User: The target is a muconolactone Delta-isomerase family protein from unclassified Salinisphaera.
Target sequence: MDVFFRVQLTKPESMSLAEFFEVWISETEAVMGARDAGVIKWVYKVAGQYEVLGVIAVDSAEHLDELIHQLPVWRDSAGHTVVDMEWLPLTDYAAWSTQMKAHNAG
Starting nanobody sequence: DVQLVESGGGLVHPGGSLRLSCAASGRTVSSYMLGWFRQAPGKDREFVAAIAARSDNTYYADSVQGRFTISRDNDKNSVYLQMNSLKPEDTAVYYCAAITVFTSGPTVESVKYWGRGTQVTVSS

Modelled complex:
């Protein structure tokens, strides 16, 4: 299943800008690797904001949870720079159209 | 947990070929890239080749590019390394590896599970 994600980071006052960017560098390298591996279908950074959007392909909720814990932020205890996350499970748009047609035919 | 079992190692003359196989099992095996590392005597373990979890992307060390081919059979949860034009410097223990997809390139630090290793010896 595909899952849309939105991840928001904030620089804590106790962290220098350089330290905050070290967190982002590690995370972006991991995320680009997952994109090259086909697990992340697309990913973008929101211009002017510390916010990342994308779609990750997983087999189950358990698979998603396993993959999230491999990210540098979670794996390496890279601190509490993640201030918000949204996860929206997605279905195929054509499959939804098919389901509605089957409902009305029966 | 992932378990990795290598086979196909052996002794071969320079210029020869070998095919390594790795059977992967476990509930989370689809979470990882699969690949090969090697360790020659007295050297650090080094990356050889990997194949992506959900795409056809393959990754090779410069020293093996064009001579080695990695492939994956998802039905059997297996990965294969076809090694051609073997050289004495390819002599090493070859390890199958389950590698996090969250890496810019496979390194020893990106490996979550290792196989037991299989010896490849290239000798005249």
């Amino acid at each position: 299943m595909d899952v849309f994600f939105r991840v928001q980071l904030t620089k804590p006052e106790s962290m220098s800008l350089a330290e905050f960017f070290e967190v982002w560098i590690s995370e972006t390298e991991a995320v680009m690797g997952a994109r090259d591996a086909g697990v992340i279908k697309w990913v973008y950074k929101v211009a002017g904001q510390y916010e990342v959007l994308g779609v990750i392909a997983v087999d189950s909720a358990e698979h998603l949870d396993e993959l999230i814990h491999q990210l540098p932020v979670w794996r390496d205890s890279a601190g509490h720079t993640v201030v918000d996350m949204e996860w929206l499970p997605l279905t195929d748009y054509a499959a939804w159209s098919t389901q509605m047609k089957a409902h009305n035919a029966g | 947990d992932v378990q990795l079992v290598e086979s196909g190692g052996g002794l071969v003359h320079p210029g020869g070929s070998l095919r390594l196989s790795c059977a992967a099992s476990g509930r989370t095996v689809s979470s990882y890239m699969l690949g090969w590392f090697r360790q020659a005597p007295g050297k650090d373990r080094e990356f050889v080749a990997a194949i992506a979890a959900r795409s056809d992307n393959t990754y090779y060390a410069d020293s093996v590019q064009g001579r080695f081919t990695i492939s994956r059979d998802n039905d059997k949860n297996s990965v294969y390394l076809q090694m051609n034009s073997l050289k004495p410097e390819d002599t090493a223990v070859y390890y199958c590896a389950a590698i996090t997809v969250f890496t810019s390139g496979p390194t020893v630090e990106s490996v979550k599970y290792w196989g037991r290793g299989t010896q490849v010896t290239v000798s005249s």
The structures and binding effects discussed here are all computed, not measured, and residues are numbered sequentially along each chain. Taking the starting nanobody as the parent, what does Tyr32Lys/Ala52Ile/Asn57Val/Thr100Val do?

Expert: This variant is predicted to destabilize the complex, so the parent stays. In the parent, CDR2 residue Ala52 packs against target Ala37, the Asn57 side chain hydrogen-bonds to the backbone of target Asp36, and CDR3 residue Thr100 hydrogen-bonds to target Gln70. Tyr32, in CDR1, makes only slight contact with target Glu66 and Gln70. The variant has no reliable modelled pose, so its new contacts are unknown. A likely factor is that valine cannot replace the side-chain hydrogen bonds of Asn57 or Thr100, though four substitutions changed together.

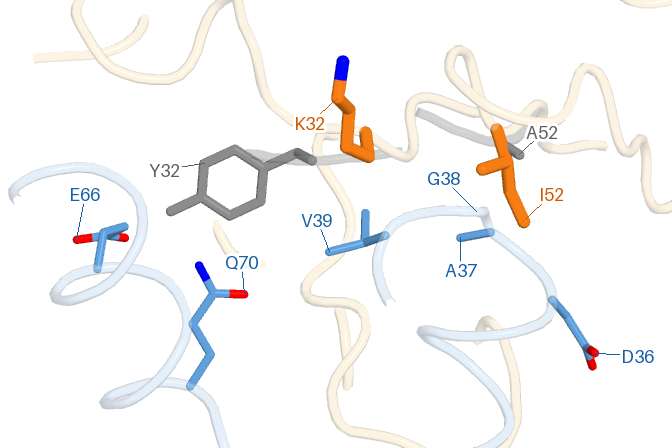
Tyr32Lys and Ala52Ile laid onto the parent's pose, with the old side chains gray, the new ones orange and target residues including Asp36, Ala37, Glu66 and Gln70 blue. In every panel, a dashed line is a polar contact in that particular model; only those that persist from model to model count as bonds in the text.

User: And Ser31Asp/Arg54Asp/Asn57Thr/Val101Ala on the same parent?

Expert: Predicted binding is weaker, and the parent is kept. Arg54 in CDR2 forms a salt bridge with target Asp59, shares a backbone-backbone hydrogen bond with Ala37, and packs on Gly38 and Val39. Ser31 hydrogen-bonds to target His63, Asn57 to the Asp36 backbone, and Val101 in CDR3 packs on target Ala34, Ala37 and Val39. The model does not place the variant confidently. Arg54Asp swaps a positive charge for a negative one near Asp59, which probably hurts, but its share of the loss cannot be isolated.

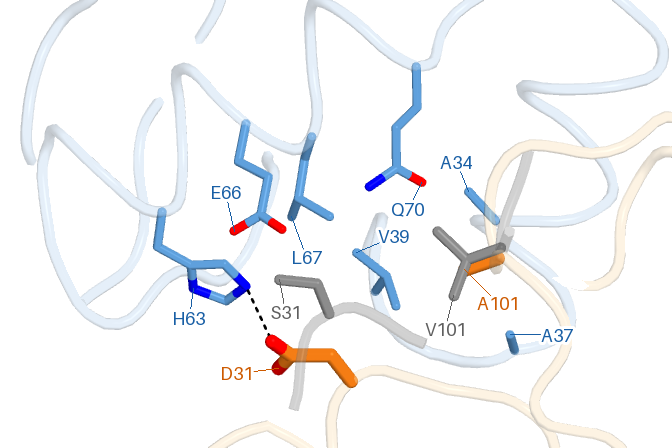
Val101Ala and Ser31Asp near target Ala34, Ala37, Val39 and His63.

User: What about Tyr59Phe/Thr100Ala/Val101Thr/Phe102Gln?

Expert: This combination is predicted to be damaging, and the parent again stands. Phe102, in CDR3, packs into a largely nonpolar patch of target Ala30, Ala34, Leu67 and Leu71, beside Gln70. Thr100 and Val101 make the CDR3 contacts already described, while Tyr59 in CDR2 only grazes Asp36. No trustworthy pose shows what replaces them. Putting polar glutamine against that nonpolar patch plausibly contributes, although the other three substitutions may too.

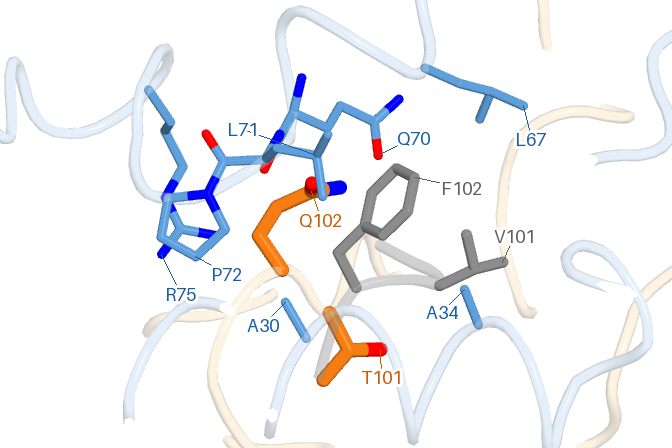
Phe102Gln and Val101Thr laid onto the parent's pose, near target Ala30, Ala34, Leu67, Gln70 and Leu71.

User: Next, Ser31Gly/Ser55Asp/Phe102Leu/Ser104Pro?

Expert: The variant is expected to reduce affinity and is not carried forward. Ser31 loses the side chain that bonds to target His63. Ser55, in CDR2, uses its side chain to hydrogen-bond to the backbone of target Asp36, Phe102 fills the nonpolar patch, and Ser104 in CDR3 lightly touches Glu29. The variant's contacts cannot be read with confidence. One plausible problem is Ser55Asp, which brings a negative charge close to acidic Asp36, but the effects remain entangled.

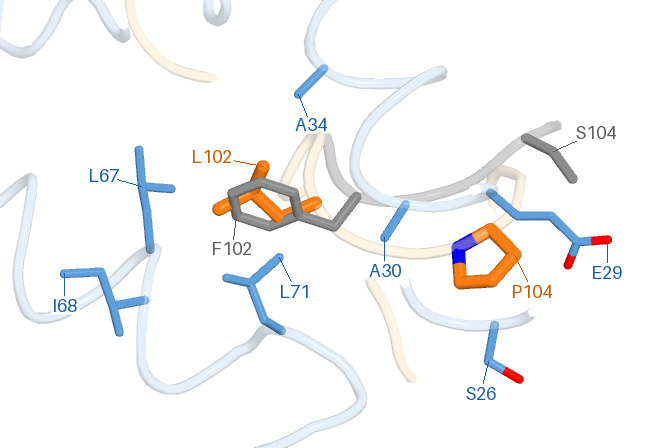
Phe102Leu and Ser104Pro near target Glu29, Ala30, Ala34, Leu67 and Leu71.

User: How does Lys112Tyr alone fare?

Expert: Lys112Tyr is predicted to be advantageous, and this variant becomes the parent. Lys112, in CDR3, has no steady contact with the target; Tyr112 packs on target Gln70. Ser55 also gains a backbone-backbone hydrogen bond with target Ala37. The likely reason is that the aromatic ring adds contact surface where lysine adds none.

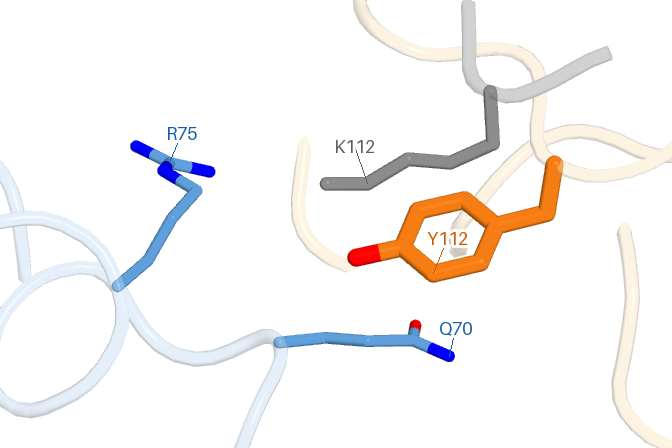
Lys112Tyr near target Gln70 and Arg75.

User: On that new parent, what happens with Ser31Phe/Ser55Asn/Phe102Trp?

Expert: Predicted binding is greatly improved, so this variant becomes the parent. Phe31 trades serine's hydrogen bond to target His63 for packing on Glu62, His63 and Glu66. Asn55 hydrogen-bonds through its side chain to the backbones of target Asp36 and Ala37, and packs on Ala37. Trp102 keeps the contacts of Phe102, extends to Val31, Ile40 and Ile56, and hydrogen-bonds to the Leu67 backbone. Elsewhere, Tyr32 loses a hydrogen bond to Gln70, and Val101 exchanges packing on Ala34 and Ala37 for Leu67. Larger aromatic surface probably helps, but the three substitutions cannot be ranked against one another.

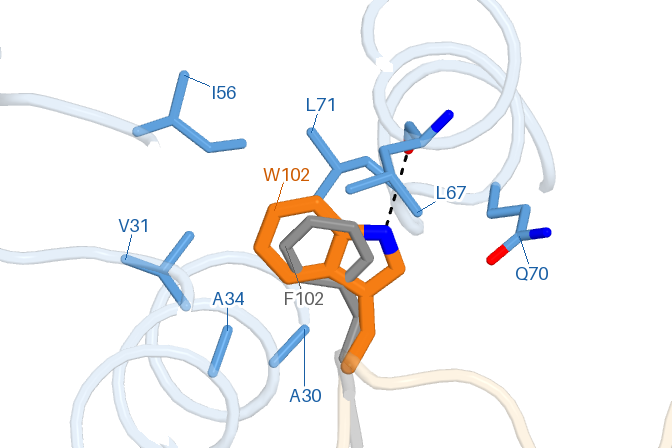
Phe102Trp near target Ala30, Val31, Ala34, Ile56, Leu67, Gln70 and Leu71.

User: Then Arg54Phe/Val101Ile/Ser104Ala/Tyr112Met?

Expert: This variant is predicted to destabilize the complex severely, and the parent remains. There, Arg54 bridges to target Asp59, hydrogen-bonds to the Ala57 backbone and packs on Gly38, Val39 and Ala57. Val101 packs on Val39 and Leu67, Tyr112 packs on Gln70, and Ser104 makes light contact with Gly33 and Asp36. The variant's own pose is too uncertain to interpret. Phenylalanine cannot carry the charge that pairs Arg54 with Asp59, a probable but unisolated part of the loss.

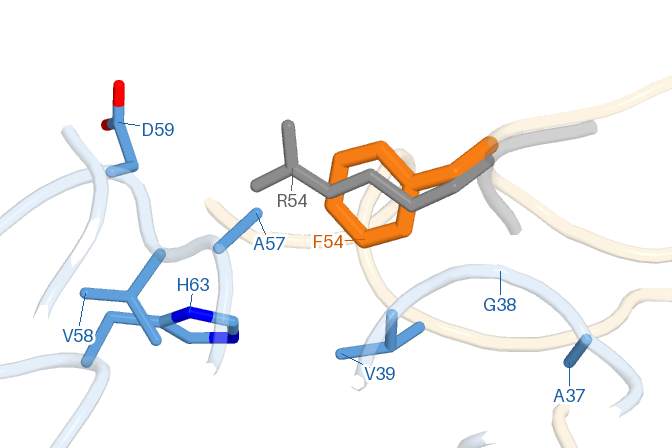
Arg54Phe near target Gly38, Val39, Ala57, Asp59 and His63.

User: And Thr28Gln/Met33Leu/Val101Phe/Gly105Ser?

Expert: Predicted binding is stronger, and this variant takes over as the parent. Gln28, in CDR1, packs on target His63, where Thr28 only brushed Glu62. Leu33, also in CDR1, lightly touches Ala37; Met33 had no steady contact. Phe101 packs on Ala34, Val39 and Leu67 and gains a backbone-backbone hydrogen bond with Ala34. Position 105 lacks steady contact either way. Nearby, Arg27 shifts its salt bridge from Glu62 to Glu66, and Phe31 leaves those two acids for Val39 and Ala57. Phe101's added nonpolar surface is a reasonable explanation, though not a proven one, as four residues changed.

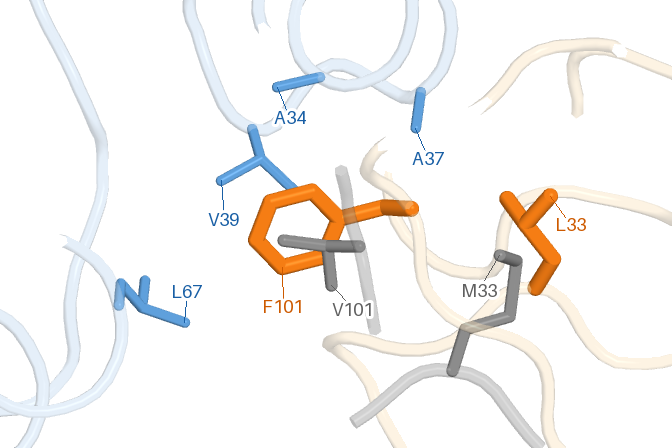
Val101Phe and Met33Leu near target Ala34, Ala37, Val39 and Leu67.

User: What if the aromatics are rearranged, with Phe31Tyr/Phe101Trp/Trp102Phe?

Expert: The rearrangement is predicted to be highly damaging, and the parent is retained. In the parent, Phe31 packs on target Val39, Ala57, Val58, Asp59 and His63. Trp102 packs on Ala30, Ala34, Leu67, Gln70 and Leu71 and hydrogen-bonds to Gln70, while Phe101 holds the contacts just described. No dependable pose is available for the variant. Since all three positions stay aromatic, ring size and polarity may matter at each site, but the combination does not show which change costs most.

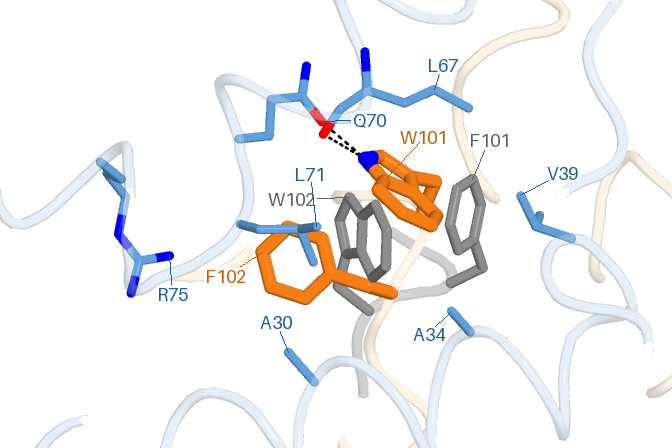
Trp102Phe and Phe101Trp near target Ala30, Ala34, Val39, Leu67, Gln70 and Leu71.

User: Taken singly, what does Phe31Ser do?

Expert: Phe31Ser is expected to reduce affinity, so Phe31 stays in the parent. Ser31 hydrogen-bonds to target His63 but gives up packing on Val39, Ala57, Val58, Asp59 and His63. With only this residue changed, the loss belongs to it: one hydrogen bond probably does not repay the lost aromatic surface.

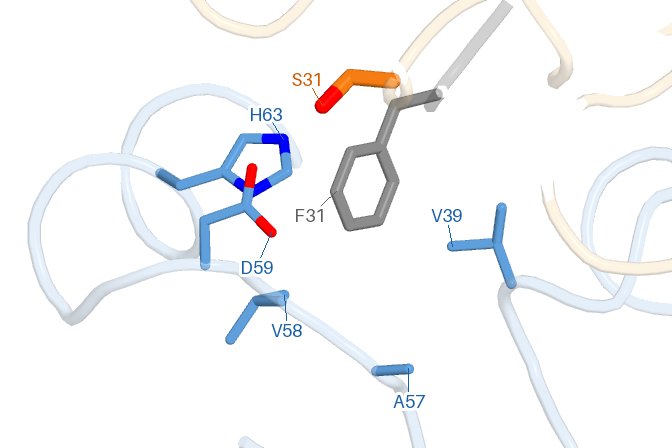
Phe31Ser near target Val39, Ala57, Val58, Asp59 and His63.

User: And Asn57Trp?

Expert: Predicted binding is reduced, and the parent keeps Asn57. The asparagine side chain hydrogen-bonds to the backbone of target Asp36; Trp57 merely packs on Asp36. Trp102 gains packing on Val31, Ile40 and Ile56, yet Asn55 loses packing on Gly38 and Ser104 loses its hydrogen bond to Asp36. The likeliest reading is that tryptophan's bulk does not make up for the polar contacts lost around Asp36.

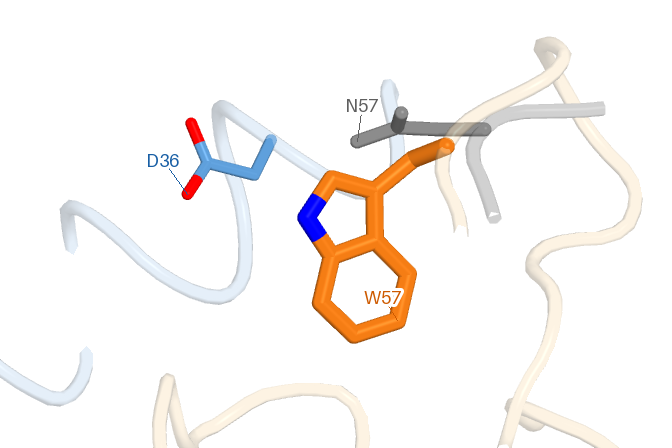
Asn57Trp beside target Asp36.

User: How about Ala52Ile/Phe101Leu/Trp102Tyr?

Expert: The complex is predicted to be strongly destabilized, leaving the parent in place. Ala52 packs on target Ala37, Phe101 on Ala34, Val39 and Leu67, and Trp102 across the Ala30, Ala34, Leu67 and Leu71 patch. The replacement contacts are unresolved. Both CDR3 substitutions shrink a large aromatic side chain, which may reduce nonpolar contact, while the effect of Ile52 cannot be separated.

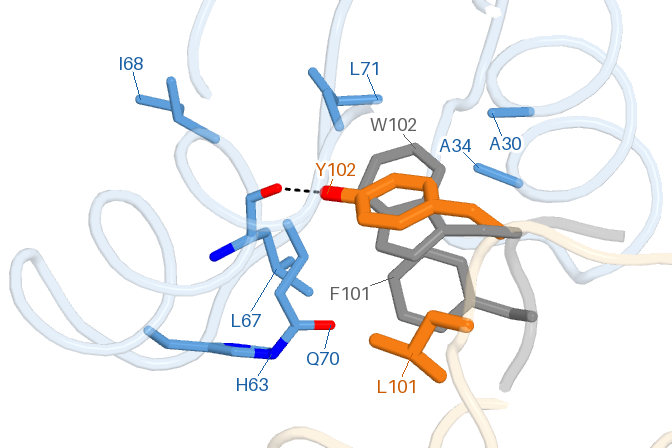
Trp102Tyr and Phe101Leu near target Ala30, Ala34, His63, Leu67, Gln70 and Leu71.

User: Would Arg54Leu/Asn55His/Trp102Leu/Ser104Val behave differently?

Expert: No, this variant too is predicted to be severely damaging, and the parent is unchanged. Arg54 now packs on target Val39, without its earlier salt bridge. Asn55 hydrogen-bonds to the Asp36 backbone and packs on Ala37 and Gly38, Ser104 hydrogen-bonds to Asp36, and Trp102 holds its usual patch and Gln70. The variant's pose is not reliable. Leucine lacks tryptophan's broad ring system, a plausible contributor among four simultaneous changes.

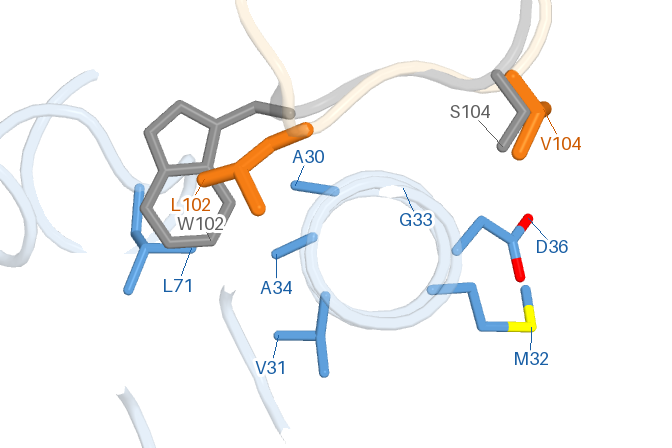
Trp102Leu and Ser104Val laid onto the parent's pose, near target Ala30, Ala34, Asp36 and Leu71.

User: What does Leu33Gln do by itself?

Expert: Leu33Gln is predicted to destabilize the complex, so Leu33 is kept. Both side chains touch target Ala37 only lightly. Arg54 gains a backbone-backbone hydrogen bond with Ala37, while Ser104 loses its hydrogen bond to Asp36. These mixed shifts do not clearly explain the result.

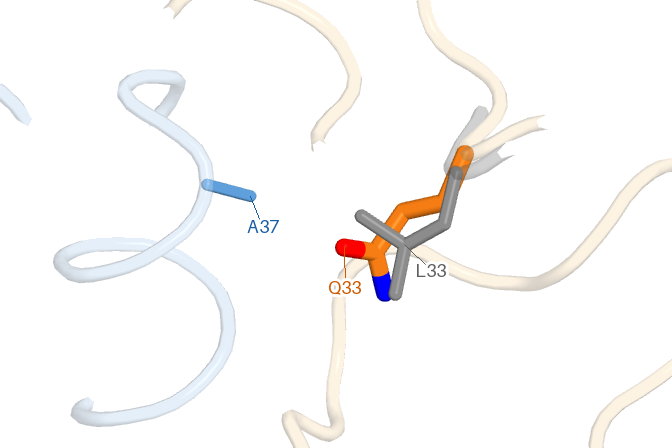
Leu33Gln beside target Ala37.

User: And Phe31Ile?

Expert: Predicted binding is much weaker, and the parent retains Phe31. Ile31 packs only on target His63, losing Val39, Ala57, Val58 and Asp59. Gln28 also drops its packing on His63, and Ser104 its hydrogen bond to Asp36; new Trp102 contacts with Val31 and the Leu67 backbone do not offset this. Isoleucine is nonpolar but has no ring, so aromatic surface, not greasiness alone, seems to matter here.

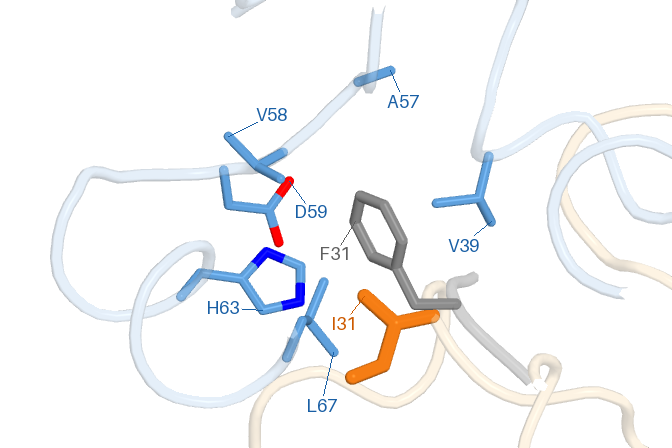
Phe31Ile near target Val39, Ala57, Val58, Asp59, His63 and Leu67.

User: What about Phe31Ser/Phe101Val/Trp102Phe together?

Expert: This variant is expected to reduce affinity and does not replace the parent. Ser31 again keeps only His63. Val101 preserves the backbone bond to target Ala34 and packs on Ala34, Ala37 and Val39, but loses Leu67. Phe102 retains Trp102's packing without its hydrogen bond to Gln70, although Thr100 now bonds to Gln70 and Tyr112 packs on it. Reduced aromatic surface is the probable theme; Phe31Ser is harmful alone, while the other two shares remain unknown.

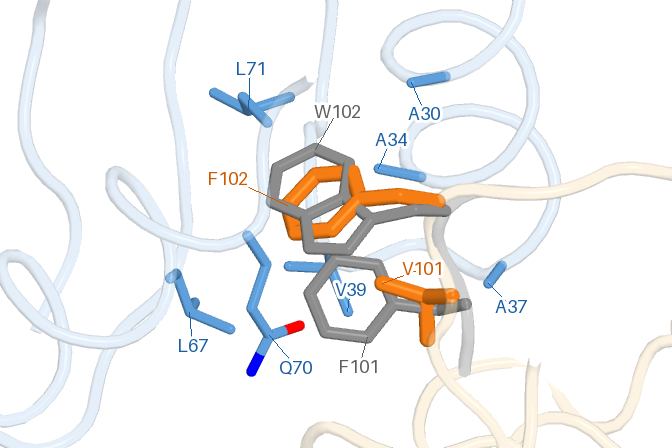
Trp102Phe and Phe101Val near target Ala30, Ala34, Ala37, Val39, Leu67 and Gln70.

User: Which design is the overall best, and how does it differ from the start?

Expert: It is the parent established by Thr28Gln/Met33Leu/Val101Phe/Gly105Ser, which also carries Ser31Phe, Ser55Asn, Phe102Trp and Lys112Tyr. Its predicted binding is far stronger than that of the starting nanobody.
Best design sequence: DVQLVESGGGLVHPGGSLRLSCAASGRQVSFYLLGWFRQAPGKDREFVAAIAARNDNTYYADSVQGRFTISRDNDKNSVYLQMNSLKPEDTAVYYCAAITFWTSSPTVESVYYWGRGTQVTVSS

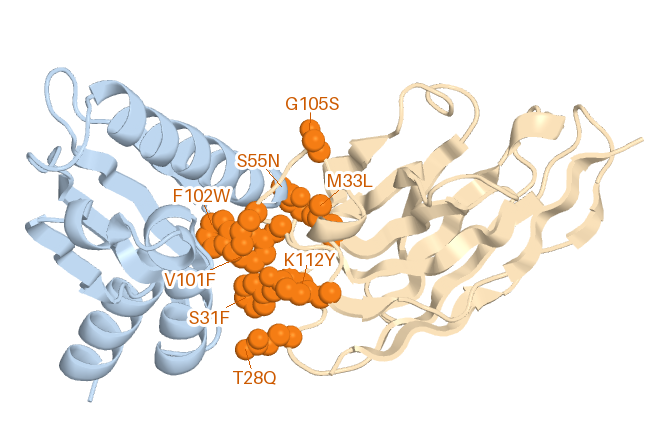
The whole final complex, with the target pale blue, the binder pale orange and the side chains that differ from the start shown as orange spheres.

User: So what does this target want from a binder?

Expert: The predictions favor broad aromatic side chains over its nonpolar surfaces. Phe31 is the best supported, since serine and isoleucine each lose predicted affinity there on their own. In CDR3, Trp102 suits the patch of target Ala30, Ala34, Leu67 and Leu71, and Phe101 suits Ala34, Val39 and Leu67. Smaller or more polar replacements at these two positions appear only in losing combinations, so their individual costs are uncertain. Tyr112 is favored over lysine, from a direct comparison.

Around target Asp36, the predictions favor compact polar side chains: Asn57, whose replacement by tryptophan is harmful alone, and, less certainly, Asn55 and Ser104. A negative charge at position 55 looks unwise. Arg54 is worth keeping, as aspartate, phenylalanine and leucine all occur in weaker variants, though never alone. Leu33 is preferable to glutamine for reasons the contacts leave open, and small Ala52 is a cautious choice, because isoleucine has been tried only alongside other changes.